Engineer: The target is a DUF1871 family protein from Acinetobacter: MSEEQKSDLFIQQIQNVLLHDWDPINIRKDASMQDEYDAYIADILDILENEQATAAEIADCLQAIEHDYMGLAKNPARAEEAAGKIWQYFEEFLA

The starting antibody Fv, numbered sequentially along each chain, is: VH: QITLKESGPTLVKPTQTLTLTCTFSGFSHRFSGINASWIRQPPGKALEWLASIRSTDKKHYNPSLKSRLTVTKDTSKNQVVLTMTNMDPVDTATYYCARILAYILNYWGQGTLVTVSS VL: DIQMTQSPSSLSTSVGDRVTITCRASQDIIDYVAWYQQKPGKAPKLLIYDATNLISGVASRFSGSGSGTDFTFTISSLQPEDVATYFCQQSLSVPLTFGQGTKLEIK

Folding the sequences together gives this model.
């Protein structure tokens, strides 16, 4: 798999986690809204570009989006589960 | 906390073009997720949705006003711009920008009253 | 376009009373309704999304219910700071459409 193919797969994996495991506004069944969370992928990738990145930083980012961008109560369990899956895919991407 | 602020003229003559700017602030380090809508409210009347623009540059317009409306964004300035052509006294209203999250409007600017009069 | 019909158009009641406002959609919108509060001279504020879910920081005396075409917004015990116009909005699709609003006053 080329580096471009590995990057595309990782981005798809993040997209999938945001839509199916995180999904704080319950849009995953709405065919017209499948890209609603795509803008947050860049926020996650910026975290991962840092050598000091942790899964906890991803979870904190998701909770900040929930609260500050969406106006929802934070859901730590949901954010931590989604962040853990993204982190696992990131480790696979680096391998 | 996200804040939105509308700016533009408060008085417009009939037939002129209205241009309103919505400036977003209070994001941490980026506005890559800017999704915005414009809504107006004539004095004492119901809210009317005008247009939305998504972070993907996907745009939607109120069909009854579509020929008069253009929405654009400038991510580098954290701004969304509404242009409305051929203004008429019936278009006198408070104009709001809001952040759109799917189809709900979770953060609103304070609004700006635009009066259309000779 | 989905029409939202709200009732009553105005309501005057006492502090501590239960307030009920209804909204009817012209077609099935499942639970895709939002409720907003607009205080005099201020922008609207989102209180409830998807019929029943409170936005963070919204007081627990506010609630929403309903599905399909008939929706209800309730204030369990009216407070002085709740004087405002309240309106529903269908959140199923564009064009976004709003109820005409209910002006709530205290006697």
């Amino acid at each position: 798999m080329s580096e471009e193919q590995k990057s595309d797969l990782f981005i798809q994996q993040i997209q999938n986690v945001l839509l199916h495991d995180w999904d704080p506004i319950n849009i995953r069944k709405d065919a017209s809204m499948q890209d609603e969370y795509d803008a947050y992928i860049a926020d996650i990738l910026d975290i991962l570009e840092n050598e000091q990145a942790t899964a906890a930083e991803i979870a904190d980012c998701l909770q900040a989006i929930e609260h500050d961008y969406m106006g929802l109560a934070k859901n730590p369990a949901r954010a931590e589960e989604a962040a853990g899956k993204i982190w696992q895919y990131f480790e696979e991407f680096l391998a | 906390q996200i804040t939105l602020k509308e700016s533009g003229p408060t008085l417009v003559k009939p037939t002129q073009t209205l241009t309103l700017t919505c400036t977003f602030s209070g994001f941490s380090h980026r506005f890559s997720g800017i999704n915005a809508s414009w809504i107006r409210q004539p004095p004492g009347k119901a809210l009317e949705w005008l247009a939305s623009i998504r972070s993907t540059d996907k745009k939607h317009y109120n069909p009854s006003l579509k020929s008069r409306l253009t929405v654009t964004k400038d991510t580098s300035k954290n701004q969304v711009v509404l242009t409305m052509t051929n203004m008429d006294p019936v278009d006198t209203a408070t104009y709001y920008c809001a952040r759109i999250l799917a189809y709900i409007l979770n953060y609103w600017g304070q609004g700006t009253l635009v009066t259309v009069s000779s | 376009d989905i029409q939202m019909t709200q009732s009553p158009s105005s309501l005057s009641t006492s502090v501590g009373d239960r307030v009920t406002i209804t909204c009817r959609a012209s077609q099935d919108i499942i639970d895709y309704v939002a409720w907003y509060q607009q205080k005099p001279g201020k922008a609207p504020k989102l209180l409830i999304y998807d019929a029943t879910n409170l936005i963070s920081g919204v007081a627990s005396r506010f609630s929403g219910s309903g599905s399909g075409t008939d929706f209800t917004f309730t204030i369990s015990s009216l407070q002085p700071e709740d004087v405002a116009t309240y309106f529903c909005q269908q959140s199923l699709s564009v064009p976004l459409t709003f109820g005409q609003g209910t002006k709530l006053e205290i006697k």

Analyst: All structures and outcomes here come from comparing computed models, not from measurements.

Engineer: Heavy-chain R30 forms salt bridges with target D43 and D46, and heavy-chain A102 hydrogen-bonds through its backbone to target E36. Does R30→Q + A102→V make this binder stickier?

Analyst: No, it is predicted to be less sticky. Valine keeps the backbone bond and meets target I25, I27 and M33, but glutamine finds no lasting partner, and heavy-chain Y103 loses its hydrogen bond to target S32. Lost charge pairing or crowding at 102 could be responsible.

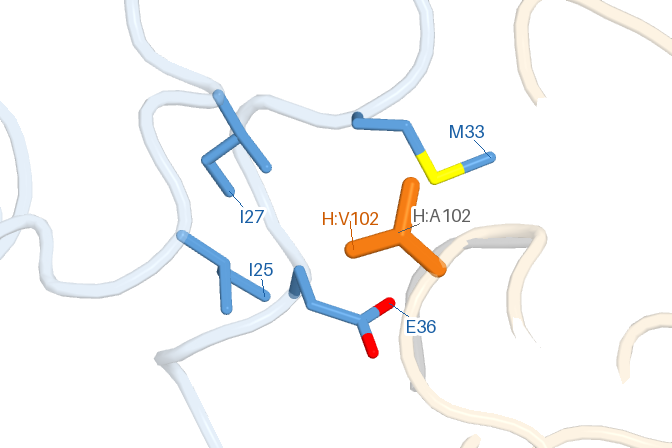
Heavy-chain A102→V, with the old side chain gray, the new one orange, and target I25, I27, M33 and E36 blue. Dashes in these pictures mark polar contacts in a single prediction; the text counts only contacts that most of the models share.

Engineer: Heavy-chain T56 grazes target D35, while heavy-chain L101 rests against target I25 and M70. Is T56→H + L101→H a stronger or weaker binder than the running best?

Analyst: Weaker, in the models. Heavy-chain H56 hydrogen-bonds to target D38. Heavy-chain H101 bonds to the target Y69 backbone but leaves I25, and the salt bridge to target D43 disappears. A polar ring may suit this greasy patch less than leucine does.

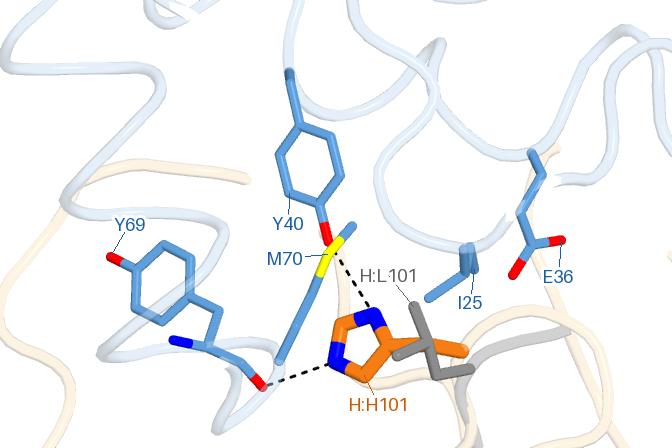
Heavy-chain L101→H among target I25, Y40, Y69 and M70.

Engineer: Heavy-chain S55 skims target A39, and heavy-chain N106 hydrogen-bonds to the target M70 backbone. Would S55→T + N106→R count as affinity maturation?

Analyst: No, it erodes predicted affinity. Threonine has no stable contact, while arginine lies along target M70 and G71 and bonds to their backbones. These contacts do not explain the decline.

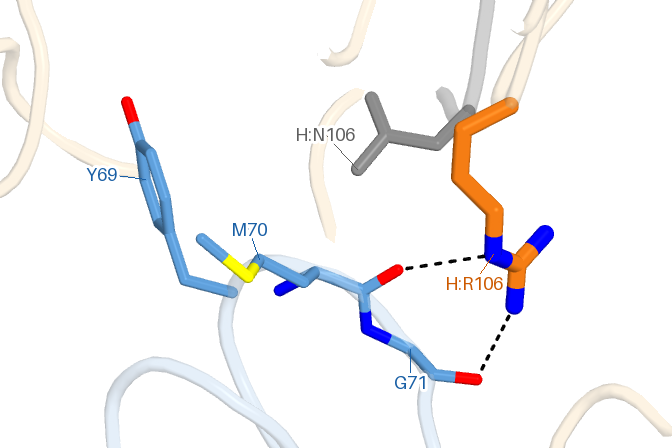
Heavy-chain N106→R beside target Y69, M70 and G71.

Engineer: How is binding affected by heavy-chain F27→M + R30→H? The phenylalanine leans on target Y69, and the arginine pairs with target D43 and D46.

Analyst: It isn't, really, in the predictions, so the starting design stays. Methionine leaves target Y69, and histidine only brushes target A42, D43 and Y69. Heavy-chain R54 gains a salt bridge to target D35. Either that compensates, or the old contacts contribute little.

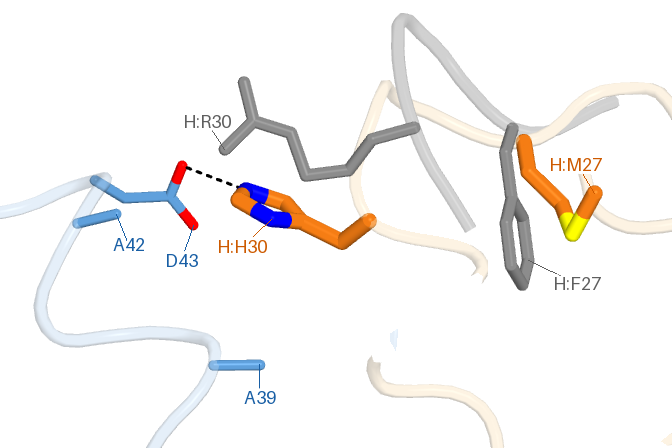
Heavy-chain F27→M + R30→H near target A39, A42 and D43, with the old binder laid onto the new pose.

Engineer: Heavy-chain A102 has its backbone bond to target E36, and light-chain Y32 just reaches target N26. Would A102→W + Y32→L bind any differently from the running best?

Analyst: Yes, it is expected to bind far more weakly. Tryptophan spreads over target I25, I27, D30 and M33, while leucine makes no lasting contact. The bonds to target S32 and D43 disappear. The bulky ring may displace its loop, though the lost tyrosine could also matter.

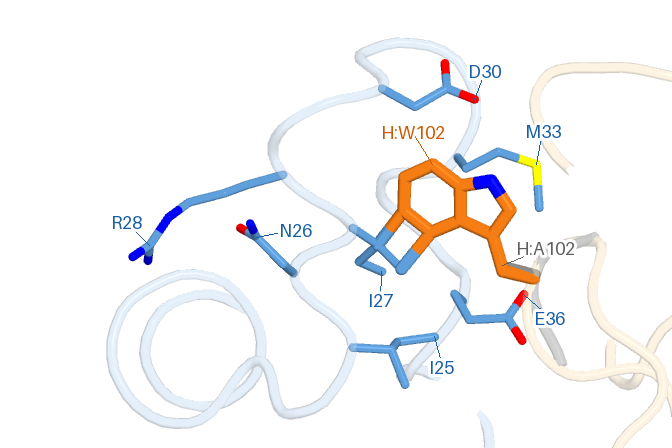
Heavy-chain A102→W with target I25, I27, D30, M33 and E36.

Engineer: Heavy-chain R54 lies against target M33 and pairs with target E36, while heavy-chain S55 skims target A39. Does R54→F + S55→M make the binder stickier?

Analyst: No, less sticky, as modelled. Methionine settles against target A39, but phenylalanine hardly reaches target E36, and heavy-chain R30 loses its bridge to target D43. Removing a positive charge beside this acidic surface, with no replacement nearby, is a plausible cost.

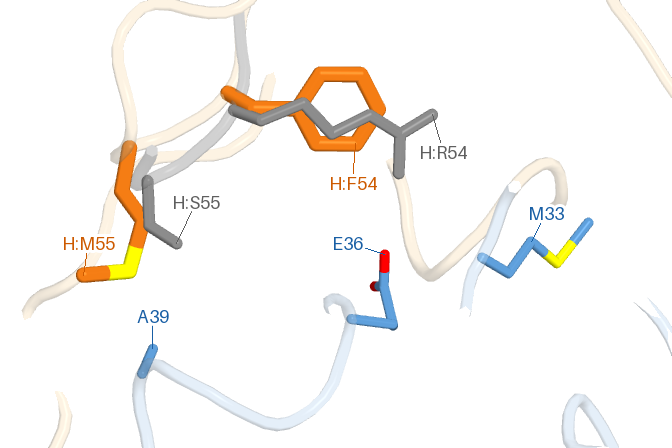
Heavy-chain R54→F + S55→M beside target M33, E36 and A39.

Engineer: Take heavy-chain A102→K + light-chain D50→I. The alanine's backbone bonds to target E36, and the aspartate grazes target I25. Is this mutant stronger or weaker than the running best?

Analyst: Weaker, by prediction. Isoleucine contacts target I25. Lysine runs along target I27 and M33 and bonds to the N26 backbone, but the backbone bond to target E36 goes. As with valine and tryptophan, neighboring heavy-chain Y103 loses its bond to target S32. That suggests 102 should stay small, although each mutant carries another substitution.

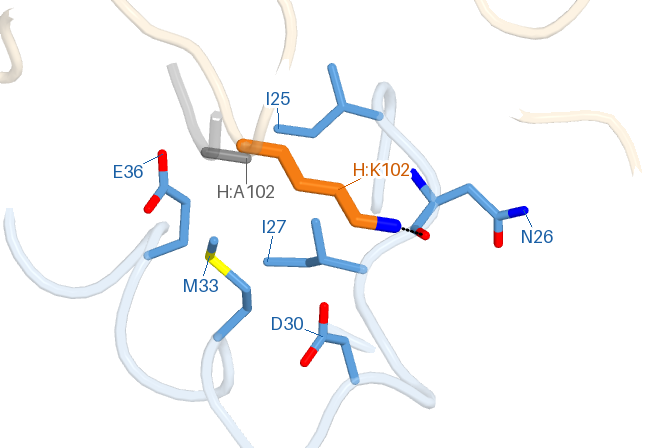
Heavy-chain A102→K among target N26, I27, M33 and E36.

Engineer: Would heavy-chain S28→V + T56→M + L101→Y mature affinity? The serine has no regular partner, the threonine brushes target D35, and the leucine sits against target I25 and M70.

Analyst: No, computed affinity falls. Valine grazes target D68, methionine meets target D38 and A39, and the bridge to target D46 breaks. Tyrosine behaves like the earlier histidine, bonding to the target Y69 backbone while giving up I25. Leucine's shape may fit here better than either ring.

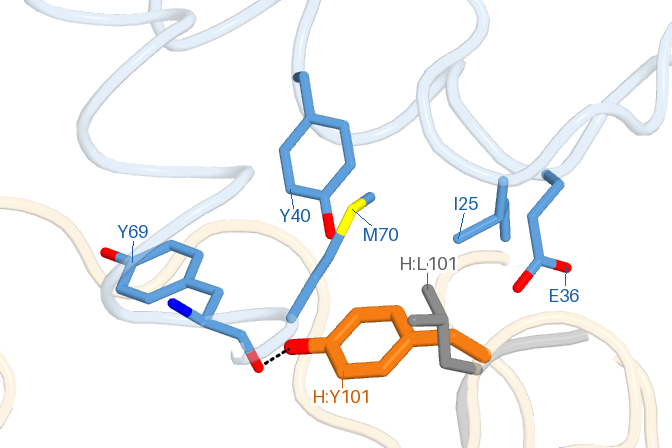
Heavy-chain L101→Y with target I25, Y40, Y69 and M70.

Engineer: Heavy-chain Y103 hydrogen-bonds to target S32 and covers target M33, while heavy-chain I104 has no persistent contact. How is binding affected by Y103→K + I104→L?

Analyst: Positively, in the predictions, and this mutant becomes the running best. Lysine preserves the tyrosine's contacts and adds a salt bridge to target D30, while leucine only skims target I25. Elsewhere, heavy-chain R54 gains a bridge to target D35, heavy-chain F27 leaves target Y69, and the bridge to target D43 goes. Lysine plausibly fits because its carbon chain can lie on methionine while its charged tip reaches aspartate, but its effect is not isolated.

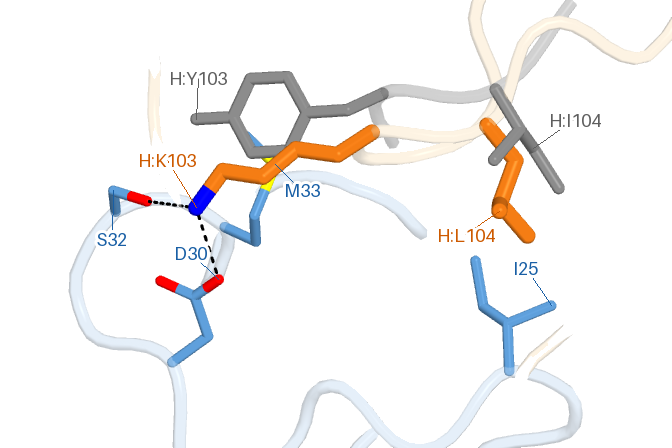
Heavy-chain Y103→K + I104→L near target I25, D30, S32 and M33.

Engineer: Heavy-chain L101 touches target I25 and M70. Light-chain S56 bonds to target H67 and the G71 backbone, and touches target L72. Would L101→H + S56→R bind any differently?

Analyst: Yes, far more weakly, the models indicate. Arginine keeps the target G71 and L72 contacts and bonds to the H67 backbone. Histidine again leaves target I25, and now bonds to target Y40 as heavy-chain R99 loses its own bond there. This fits a preference for leucine at 101, though the bulky arginine may share the blame.

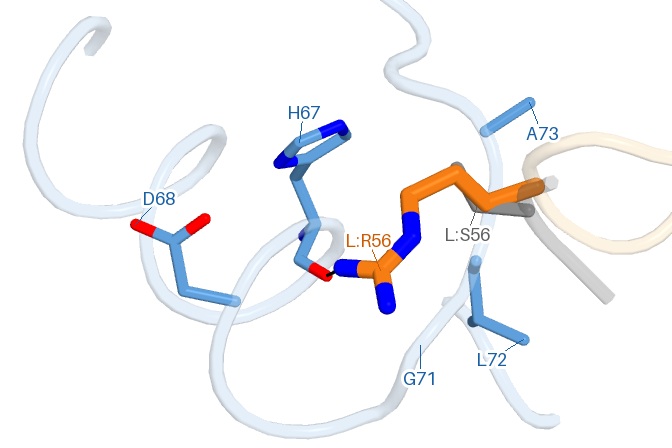
Light-chain S56→R beside target H67, G71 and L72.

Engineer: Does heavy-chain G33→L + heavy-chain H60→Y + light-chain I55→M make the binder stickier? The glycine's backbone bonds to target Y69, the histidine has no settled contact, and the isoleucine rests on target G71.

Analyst: Yes, it is predicted to be stickier, and all three carry forward. Leucine reaches target A39, and methionine spans target G71 and L72. Tyrosine stays unengaged, and heavy-chain R99 loses its bond to target Y40. Added nonpolar contact from both chains is a likely reason for the gain.

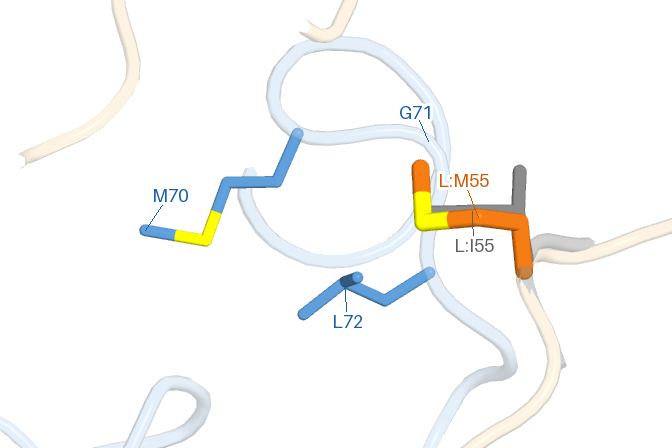
Light-chain I55→M with target M70, G71 and L72.

Engineer: Heavy-chain L104 skims target I25, heavy-chain N106 bonds to the target M70 backbone, and light-chain S56 engages target H67, G71 and L72. Would L104→I + N106→L + S56→T be affinity-maturing?

Analyst: No, it erodes modelled affinity. Isoleucine loses touch with the target. Leucine meets target M70, but its side chain cannot hydrogen-bond. Threonine bonds along the target backbone from G71 to A73 yet drops H67, and heavy-chain R99 loses its bond to the target Y69 backbone. The original polar side chains may match this stretch more precisely.

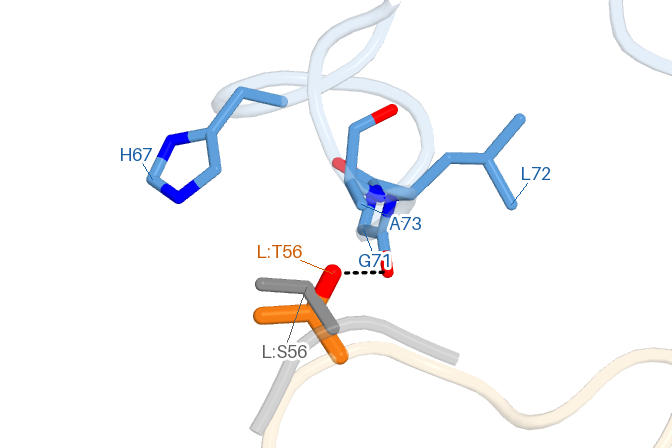
Light-chain S56→T beside target H67, G71, L72 and A73.

Engineer: Light-chain I30 has no consistent partner, and light-chain L92 grazes target D30. How is binding affected by I30→D + L92→Y?

Analyst: Positively, as computed, so both join the running best. The new aspartate forms a salt bridge with target K29, while tyrosine still only grazes target D30. The charge pair is the likelier explanation, though no mutant separates the substitutions.

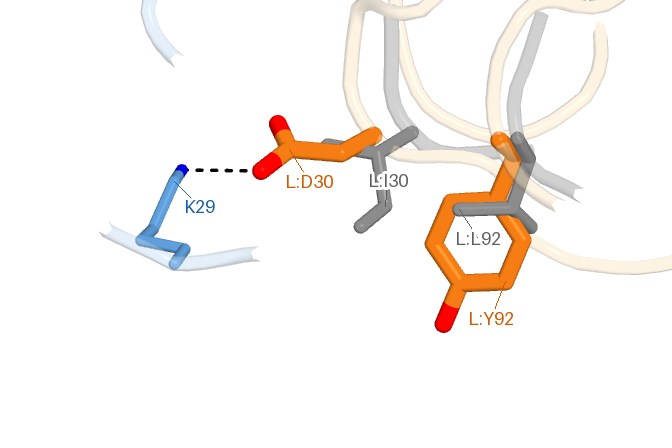
Light-chain I30→D + L92→Y with target K29.

Engineer: Heavy-chain F31 now nestles against target A64, I65 and Y69, and light-chain V94 has no lasting contact. Is F31→I + V94→F stronger or weaker than the running best?

Analyst: Neither. It is predicted to be about on par and is not kept. Isoleucine leaves that patch, and the new phenylalanine brushes target M33. Heavy-chain N35 and R99 lose bonds to target Y69, while heavy-chain I2 and Y107 pick up target Y69 and D68 respectively, perhaps offsetting the losses.

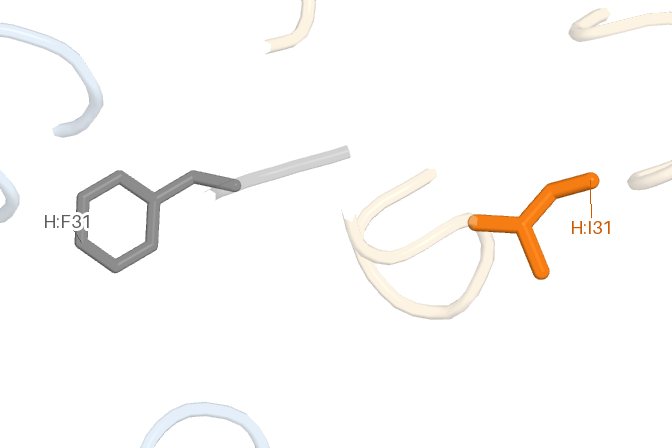
Heavy-chain F31→I, with the old binder laid onto the new pose and no target residue close enough to draw.

Engineer: Would heavy-chain F31→K + light-chain D31→T bind any differently? The phenylalanine covers that same patch, and the aspartate just reaches target N26.

Analyst: No, essentially no differently in the models, so the running best stands. Lysine finds no stable partner, and threonine remains at the edge of target N26. Heavy-chain R30 regains its bridge to target D43, which may balance the contacts lost around target Y69.

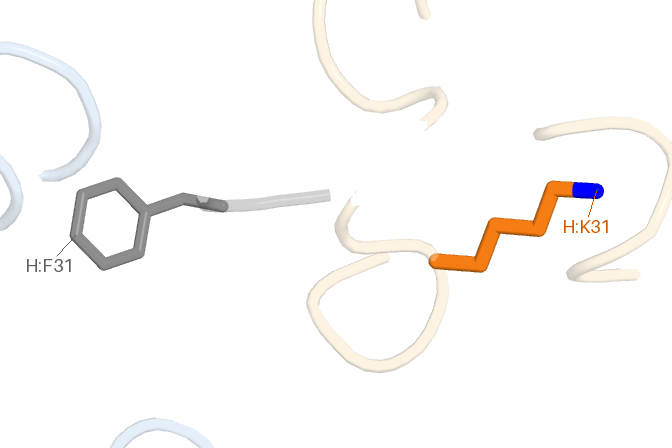
Heavy-chain F31→K, with the old binder overlaid on the new pose and no target residue within drawing range.

Engineer: Heavy-chain R54 touches target M33 and pairs with target D35 and E36, while heavy-chain T56 lies against target D35. Does R54→Y + T56→R make the binder stickier?

Analyst: No, about equally sticky by prediction, and it is not adopted. Tyrosine keeps target M33 but cannot form salt bridges, while the new arginine pairs with target D38. Unlike in the earlier phenylalanine mutant, the lost charge is replaced nearby, which may explain the tolerance.

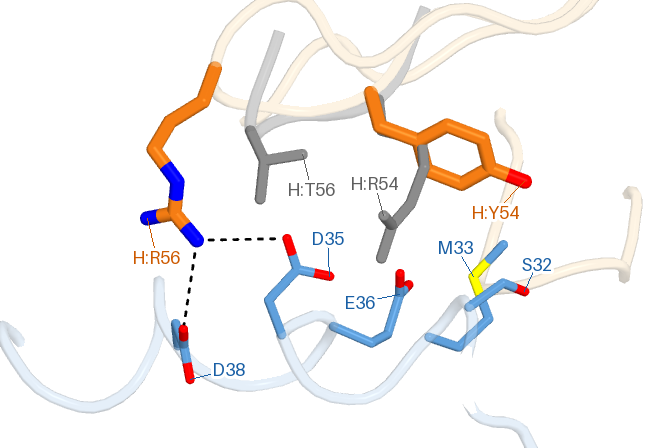
Heavy-chain R54→Y + T56→R among target M33, D35, E36 and D38.

Engineer: Which design is best overall?

Analyst: The one carrying heavy-chain G33→L + H60→Y + Y103→K + I104→L and light-chain I30→D + I55→M + L92→Y. It is predicted to bind far better than the start, with a confidently modelled interface: VH: QITLKESGPTLVKPTQTLTLTCTFSGFSHRFSLINASWIRQPPGKALEWLASIRSTDKKYYNPSLKSRLTVTKDTSKNQVVLTMTNMDPVDTATYYCARILAKLLNYWGQGTLVTVSS VL: DIQMTQSPSSLSTSVGDRVTITCRASQDIDDYVAWYQQKPGKAPKLLIYDATNLMSGVASRFSGSGSGTDFTFTISSLQPEDVATYFCQQSYSVPLTFGQGTKLEIK

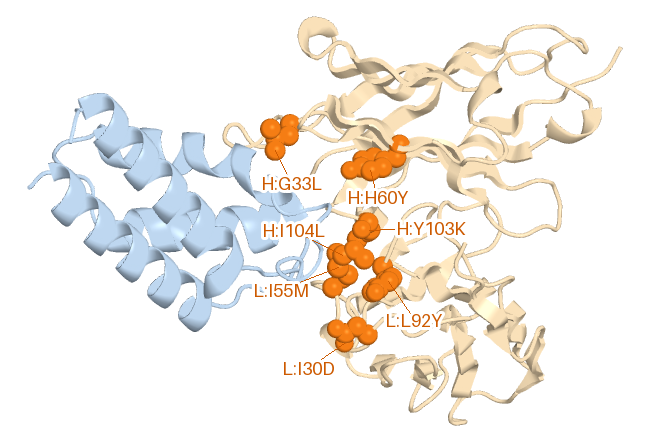
The whole final complex, with the target pale blue, the binder pale orange, and side chains that differ from the start as orange spheres.

Engineer: What does this target want from a binder?

Analyst: The predictions favor aliphatic side chains on its nonpolar patches: heavy-chain L101 against target I25 and M70, heavy-chain L33 against target A39, Y40 and Y69, and light-chain M55 against target G71 and L72. Around them, they favor locally matched charges: heavy-chain K103 for target D30, light-chain D30 for target K29, and an arginine at heavy-chain 54 or 56 for the target's acidic D35 to D38 stretch. Compact hydrogen bonders, heavy-chain N106 and light-chain S56, suit the target segment from H67 to G71. Heavy-chain 27, 30 and 31 appear more forgiving.

The models disfavor mutants that enlarge heavy-chain A102, put histidine or tyrosine at heavy-chain 101, or replace those compact hydrogen bonders, even when new contacts appear. Because the substitutions always come in groups, each single-position preference remains an inference.